# A nanobody on a helix-turn-helix domain: review of the interface

## The surface covered

The binder, a nanobody, sat on a mostly helical face of its target where a greasy strip is bordered by acidic and polar residues. The target was a helix-turn-helix domain-containing protein from the Terrabacteria group, possibly one domain of a longer chain; such domains commonly bind DNA.

Target sequence: MTGALATQVRRLSSDLSLSQEELAALVGTSARTVARWAAGEASPQRLARQRLLELFAVGERLKNVLKPEDANLWIFTPNRLLEYDTPAERIGKGQFRDVLALIEALAEGVVL

Starting nanobody sequence: QVQLVESGGGLVQAGGSLRLSCAASGSISSINVMGWYRQAPGKQRELVATINHFGTTNYADSVKGRFTISRDNAKNTVYLQMNSLKPEDTAVYYCRHGVIEGGGVVEYWGQGTQVTVSS

In silico complex, binder last:
Amino acid sequence: MTGALATQVRRLSSDLSLSQEELAALVGTSARTVARWAAGEASPQRLARQRLLELFAVGERLKNVLKPEDANLWIFTPNRLLEYDTPAERIGKGQFRDVLALIEALAEGVVL
Amino acid sequence: QVQLVESGGGLVQAGGSLRLSCAASGSISSINVMGWYRQAPGKQRELVATINHFGTTNYADSVKGRFTISRDNAKNTVYLQMNSLKPEDTAVYYCRHGVIEGGGVVEYWGQGTQVTVSS
Repeated sequence: MTGALATQVRRLSSDLSLSQEELAALVGTSARTVARWAAGEASPQRLARQRLLELFAVGERLKNVLKPEDANLWIFTPNRLLEYDTPAERIGKGQFRDVLALIEALAEGVVL
Repeated sequence: QVQLVESGGGLVQAGGSLRLSCAASGSISSINVMGWYRQAPGKQRELVATINHFGTTNYADSVKGRFTISRDNAKNTVYLQMNSLKPEDTAVYYCRHGVIEGGGVVEYWGQGTQVTVSS
């Protein structure tokens, strides 16, 4: 269990070029806790696990559209179509669907 | 329009060091990712190192511990310090800036600078 989750956390970090501090911010935890997840030394509690599952879905979609460094840039940049929230902020507000819709638009070459 | 000007390439003996610089001209958003890619003859262009606007760095495995990327935001300049150079590092090195425009990423590339490492 912890080994499979640790692999997914490391993969997410690689696919989106996330530091442990950045991933911790997206999930609402500490960088030390993220490091322990990535090492297989701890498992997330229910709320953090839900946030990770949402981020895994975002990461899987976005990695097919943007290079890791560009994905990182995009996630943390204010976006006009999100009323200048960042995609990261929308994920933190539970508005994960808005972020996925934008990723679909990027995938189809629609610049908004 | 942004233009990227690379400098610092050249010929160096194995084990030596070089420092590449890439200055961006024109108006660019402070929210960006800067990086270096390289292309050896007959090979595809590959990532060497990147640094984002938070200062988070990423390196290709082949250069970790030997190369260091840094940026000077006041000068819109990215640097690549290359130490312990090997003949396998011989390539054209390209500077790249990624910037958000219109909700997507726009790429700017330099023309490249040759690095040749002799044995």

Residues are numbered sequentially along each chain. In the starting design, CDR3 covered the centre of the site: Ile100 packed on the target's Leu73, Trp74 and Thr77, while Arg96 and Glu107 paired with the target's Asp70 and Lys67. CDR2 reached Ser17, Glu22, Glu69, Asn72 and Phe76, and CDR1 lay near Leu73 and Thr77. Structures and verdicts alike were computed: whether a change helped or hurt binding was predicted, never measured. Each design was compared with the parent, the best design so far.

## CDR2 over Glu69, and the outer edge

The first change was Thr50Arg, in CDR2. In the parent, Thr50 packed on the target's Glu69. The new design was predicted to bind much more weakly, so Thr50 stayed. The model gave no reliable placement for Arg50. Arginine's charge could in principle suit Glu69, so its much greater bulk is the likelier problem.

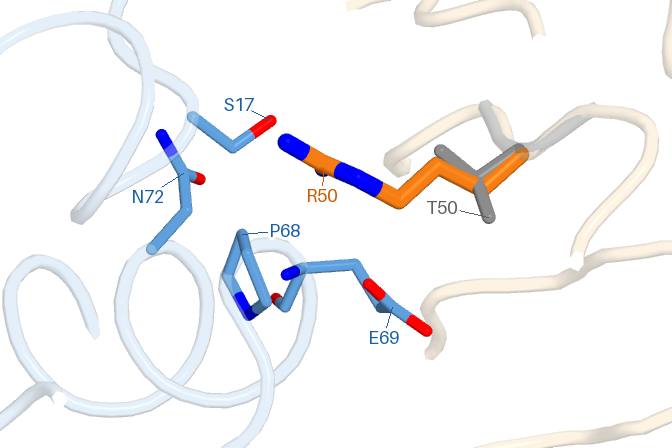
Close-up of Thr50Arg laid onto the earlier design's pose, with the old side chain in gray, the new one in orange and the target's Ser17, Pro68, Glu69 and Asn72 in blue. In every panel, a dashed line is a polar contact in that particular model; the text follows the consensus of the predictions, so the two can differ.

The next design joined Ile31Pro in CDR1 to Asn58Lys in CDR2. Ile31 had packed on the target's Thr77, and Asn58 had hydrogen-bonded to Ser17. Predicted binding was about as tight as the parent's, and neither change was kept. Pro31 still packed on Thr77 and Lys58 still hydrogen-bonded to Ser17, but three other CDR2 contacts disappeared: Asn52 with Asn72, Phe54 with Phe76, and Thr56 with Glu22. Why those losses cost so little is not clear from the contacts.

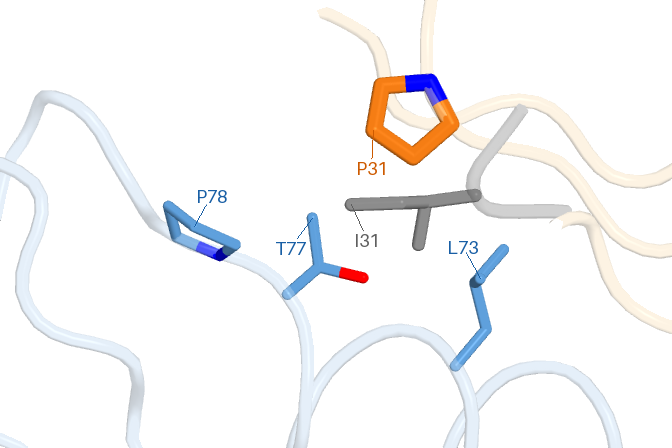
Close-up of Ile31Pro beside the target's Leu73, Thr77 and Pro78.

## CDR3 glycines and CDR1 beside Leu73

Gly98Asn and Gly102Asp were then made together in CDR3. Gly98 had only grazed the target's Leu73, while Gly102 had shared a backbone-to-backbone hydrogen bond with Leu112. The pair was predicted to bind far more weakly than the parent, which was left unchanged. Neither new residue could be placed with confidence. Both changes put a larger, polar side chain where there had been none, which may have disturbed the loop; the two effects cannot be separated.

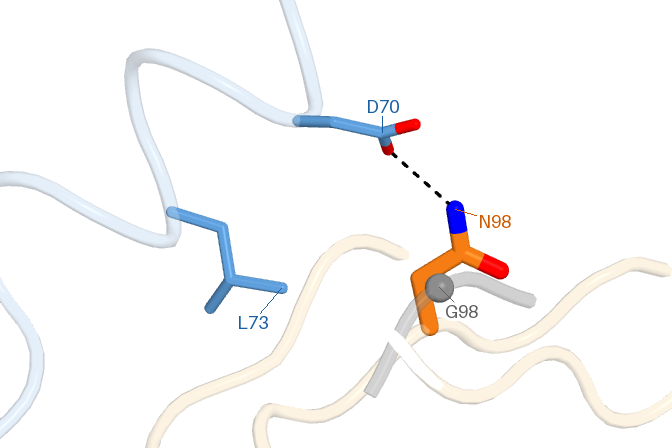
Close-up of Gly98Asn beside the target's Leu73 and Asp70.

Another paired design combined Asn32Trp in CDR1 with Ile100Met in CDR3. Asn32 made only slight contact with the target's Leu73; Ile100 packed on Leu73, Trp74 and Thr77. Binding was predicted to be weaker, and the parent stood. No dependable contacts could be read for Trp32 or Met100. Both new side chains are large or long, so crowding is possible, though the design does not show which one mattered.

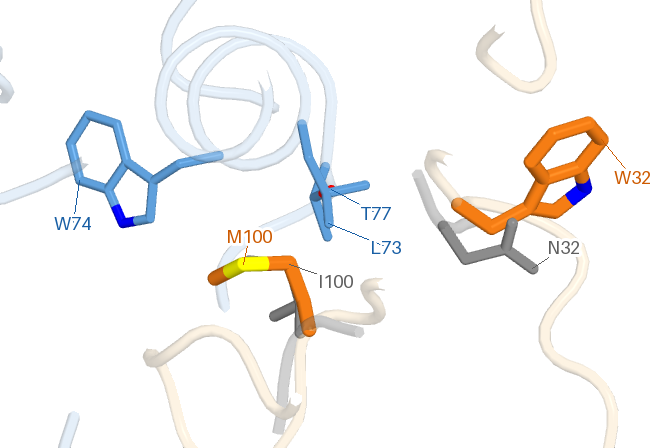
Close-up of Asn32Trp and Ile100Met beside the target's Leu73, Trp74 and Thr77.

Asn32Gly tested the same CDR1 position alone, removing the side chain that had lightly touched Leu73. The prediction was much weaker binding, and Asn32 was retained. Gly32 had no trustworthy pose. So slight a contact does not account for so large a drop; glycine's extra flexibility may have loosened CDR1.

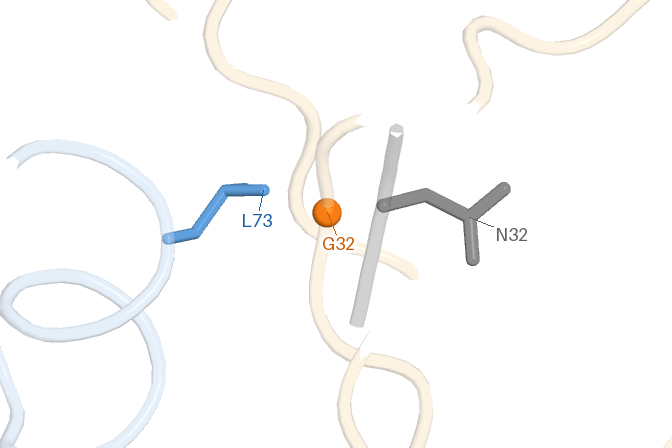
Close-up of Asn32Gly laid onto the earlier design's pose, beside the target's Leu73.

With Asn32Met, the same residue was exchanged for a longer, nonpolar one, again facing Leu73. Although methionine might be expected to suit a leucine, this design too was predicted to bind much more weakly, and it was dropped. Its contacts could not be resolved. What can be seen of the interface offers no firm reason, but asparagine's polarity may matter to the loop itself more than to the target.

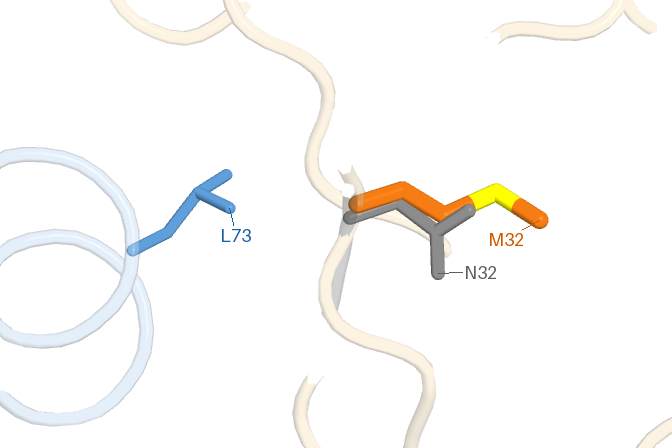
Close-up of Asn32Met beside the target's Leu73.

## The charged and polar patch

Thr50Asn returned to the CDR2 position that packed on Glu69, this time with a modestly larger polar side chain. It was predicted to bind more weakly than the parent, and threonine remained. The model did not settle on a position for Asn50. Tight space beside Glu69 would be consistent with this result.

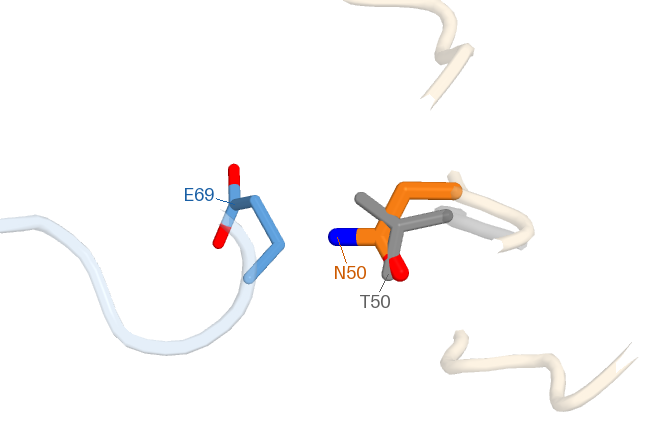
Close-up of Thr50Asn beside the target's Glu69.

Arg96Asn changed a charged CDR3 residue. Arg96 formed a salt bridge with the target's Asp70, despite lying close to the like-charged Lys67. The neutral replacement was predicted to weaken binding greatly, so the arginine was kept. Asn96 had no clear pose. The likeliest reason is the lost positive charge: asparagine cannot form a salt bridge with Asp70.

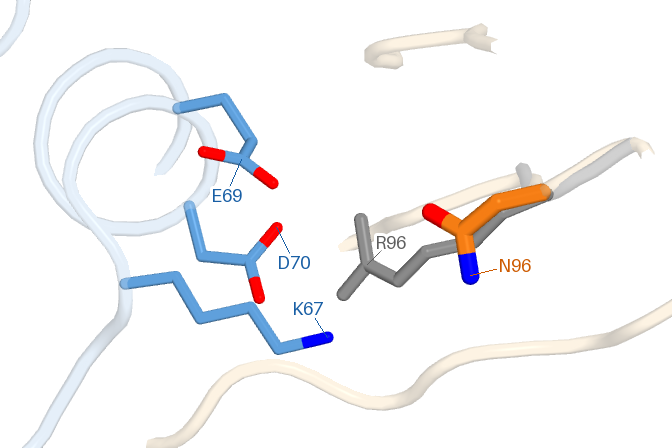
Close-up of Arg96Asn laid onto the earlier design's pose, beside the target's Lys67, Glu69 and Asp70.

Gly102Met and Glu107Arg came next, both in CDR3. Gly102 carried the backbone hydrogen bond with Leu112; Glu107 made a salt bridge with Lys67 while sitting near the like-charged Asp70. The prediction was far weaker binding, and both original residues stayed. Neither replacement was confidently placed. Arginine would set positive charge near Lys67, a plausible penalty, but the methionine changed at the same time, so the blame cannot be assigned.

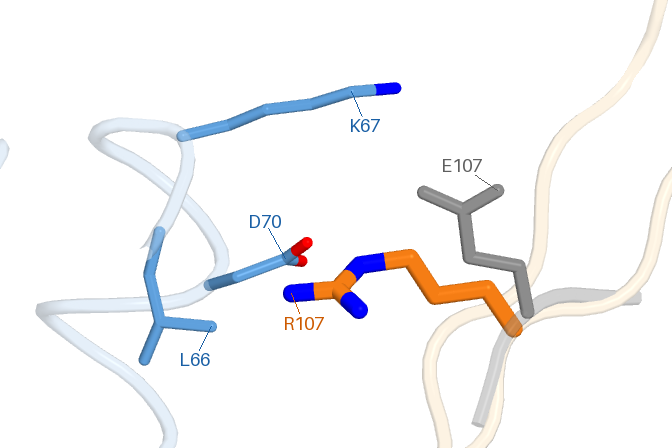
Close-up of Glu107Arg laid onto the earlier design's pose, beside the target's Leu66, Lys67 and Asp70.

## The rims: Glu22 and Thr77

Thr56Leu altered the CDR2 residue that hydrogen-bonded to the target's Glu22. The result was a prediction of weaker binding, and the parent was unchanged. Leu56 had no reliable contacts to report. Leucine's side chain cannot hydrogen-bond, which probably makes it a poor partner for an acidic residue.

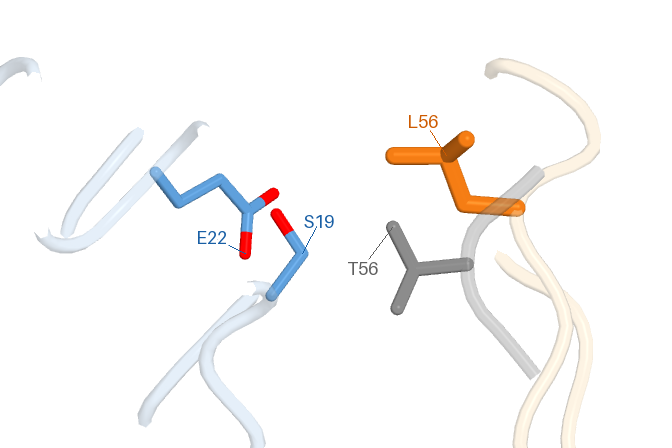
Close-up of Thr56Leu beside the target's Ser19 and Glu22.

Ile31Val trimmed the CDR1 side chain that packed on Thr77 by a single carbon. Even so, the design was predicted to bind more weakly, and Ile31 was retained. Val31 was not placed with confidence. Lost size alone is a doubtful explanation, since the smaller proline had been tolerated here alongside Lys58; the contacts leave the matter open.

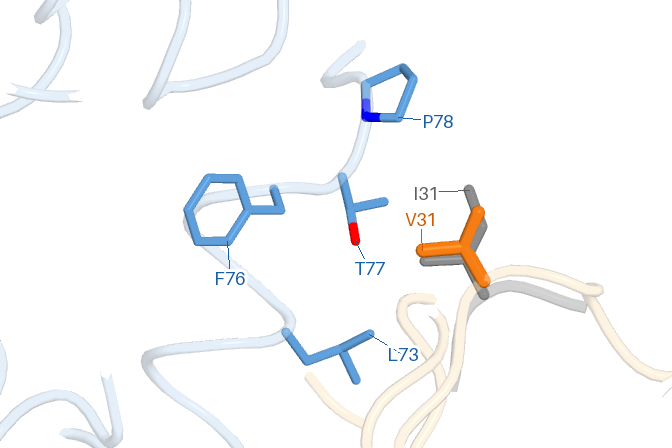
Close-up of Ile31Val beside the target's Leu73, Phe76, Thr77 and Pro78.

## CDR3 position 100 over Leu73, Trp74 and Thr77

Ile100Leu kept the size and greasiness of the central CDR3 residue but moved its branch point. Ile100 had packed on Leu73, Trp74 and Thr77. Weaker binding was predicted, and isoleucine stayed. The model offered no firm pose for Leu100. Since the two residues have the same number of atoms, side-chain shape is the likelier issue here.

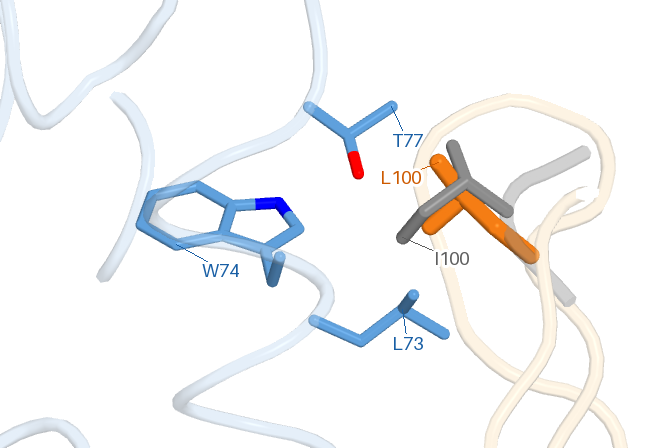
Close-up of Ile100Leu beside the target's Leu73, Trp74 and Thr77.

Ile100Asp put a smaller, negatively charged side chain at that same greasy spot. This design was predicted to bind more tightly than its parent, and Asp100 was carried forward. It still packed on Leu73 and Thr77 but no longer on Trp74. Elsewhere, Val33 lost its contact with Glu69, and Glu107 lost both its salt bridge with Lys67 and its close approach to Asp70. These contacts do not explain the gain; a more compact side chain may simply fit better.

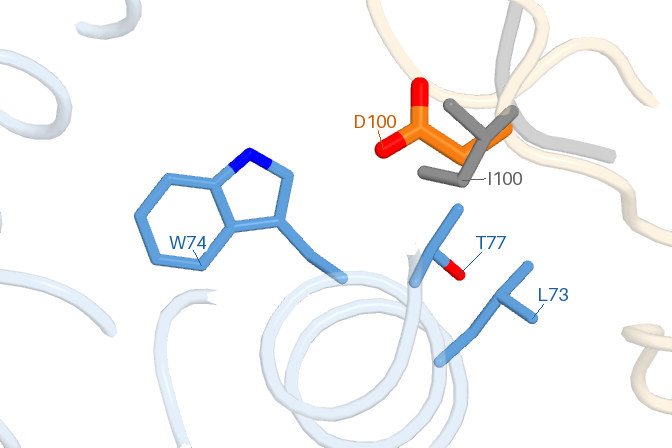
Close-up of Ile100Asp beside the target's Leu73, Trp74 and Thr77.

## CDR2 position 50 again

Thr50Ile was tried on the new parent, where Thr50 still packed on Glu69. Predicted binding fell sharply, and the change was not kept. Ile50 had no reliable pose. Isoleucine is both bulkier than threonine and nonpolar, and either property could count against it beside an acidic residue.

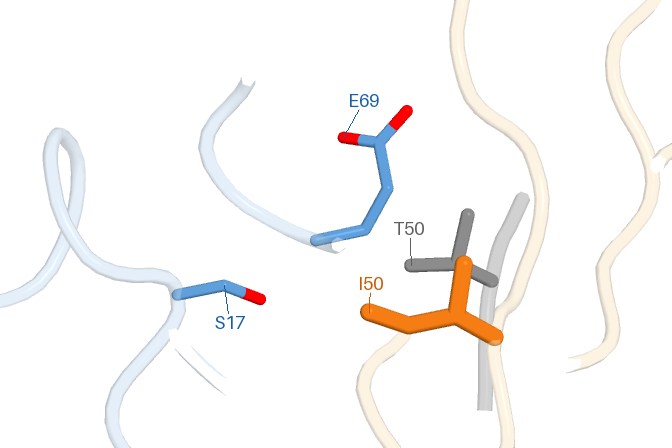
Close-up of Thr50Ile beside the target's Ser17 and Glu69.

## The CDR3 loop over the greasy strip

Asp100Val and Gly103Leu were introduced together. Asp100 packed on Leu73 and Thr77, while Gly103 had no steady contact with the target in this parent. The pair was predicted to bind much more tightly, and both changes were carried forward. Val100 packed on Leu73, Trp74 and Thr77. Leu103 packed on Leu81, Leu102, Ala105, Leu106 and Val110, and its backbone hydrogen-bonded to Trp74. Glu107 again lay close to the like-charged Asp70. More nonpolar contact probably helped, though the share due to each change is unknown.

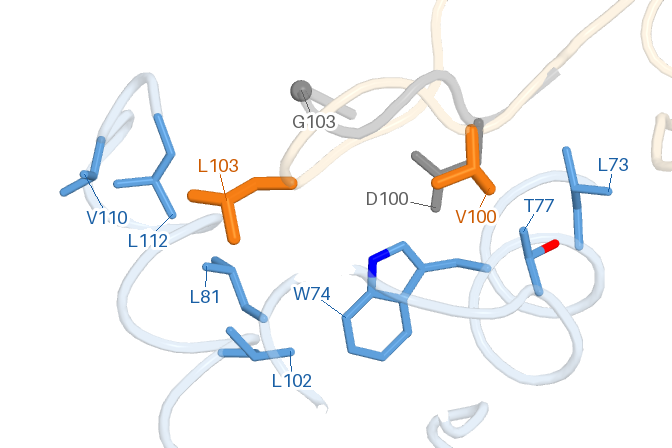
Close-up of Asp100Val and Gly103Leu beside the target's Leu73, Trp74, Thr77, Leu81, Leu102, Val110 and Leu112.

Gly98Ala added one methyl group to the glycine that grazed Leu73. The design was predicted to bind more tightly than the parent, and Ala98 was kept. Ala98 only lightly touched Asp70 and Leu73, and Leu103 no longer packed on Leu106. With so little new contact, the benefit may come from alanine making the loop less flexible.

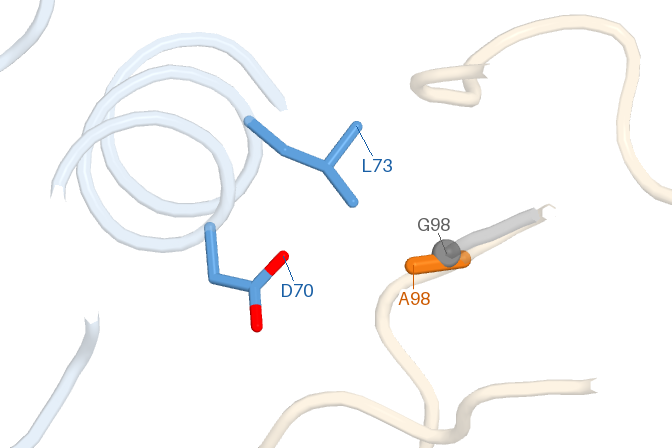
Close-up of Gly98Ala beside the target's Asp70 and Leu73.

Phe54Pro in CDR2 was paired with Leu103Phe in CDR3. Phe54 packed on the target's Glu22 and Phe76; Leu103 packed on Leu81, Ala105 and Leu112, with its backbone hydrogen-bonded to Trp74. The combination was predicted to bind far more weakly, and neither change was adopted. The model could not place either new residue dependably. Proline gives up the aromatic ring that met Phe76, and phenylalanine may be too large for leucine's place; the design cannot tell these apart.

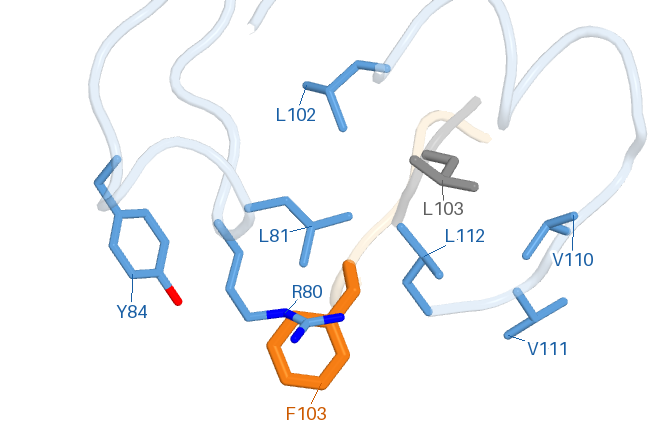
Close-up of Leu103Phe laid onto the earlier design's pose, beside the target's Arg80, Leu81, Tyr84, Leu102, Val110, Val111 and Leu112.

## What this target wants from a binder

The best design overall was the parent of that last pair. It differed from the start by Gly98Ala, Ile100Val and Gly103Leu, and was predicted to bind far more tightly than the starting design.

Final nanobody sequence: QVQLVESGGGLVQAGGSLRLSCAASGSISSINVMGWYRQAPGKQRELVATINHFGTTNYADSVKGRFTISRDNAKNTVYLQMNSLKPEDTAVYYCRHAVVEGLGVVEYWGQGTQVTVSS

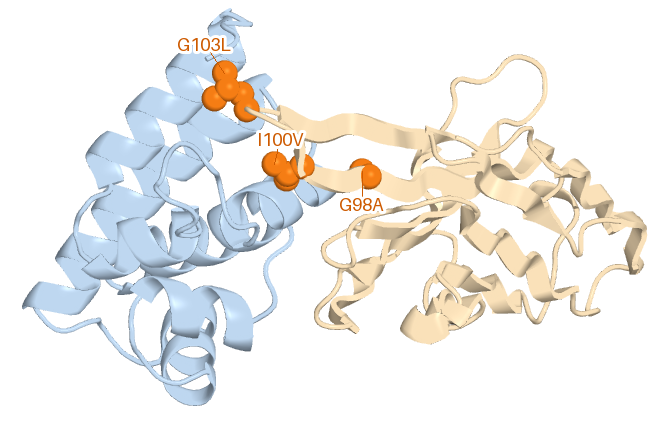
The whole final complex, with the target in pale blue, the nanobody in pale orange and the side chains that differ from the start as orange spheres.

The predictions favor a compact CDR3 centre. At position 100, valine worked alongside Leu103 and aspartate worked alone, while leucine did worse than isoleucine and methionine failed in a pair. Leucine at 103 is favored for the greasy strip around Leu81, Ala105 and Leu112, but its benefit was never isolated from that of Val100. Phenylalanine there is a risk, not a proven fault. Position 98 favors a very small residue: alanine helped, and asparagine appeared only in a poor pair.

Around the strip, polarity and charge count. Position 96 should keep a positive charge for Asp70. Position 56 favors threonine, which can hydrogen-bond to Glu22, over leucine. Position 50 favors small, polar threonine against Glu69; arginine, asparagine and isoleucine were all predicted to be worse.

Other positions call for caution. Asn32 is best left alone, though its faint contact does not show why. Ile31 is preferred to valine, while proline was neutral only with Lys58. Changes at Gly102, Phe54 and Glu107 appeared only in poor pairs, so keeping the original residues is prudent rather than proven. Glu107's salt bridge and Gly102's hydrogen bond are both absent from the final interface, so neither contact seems indispensable.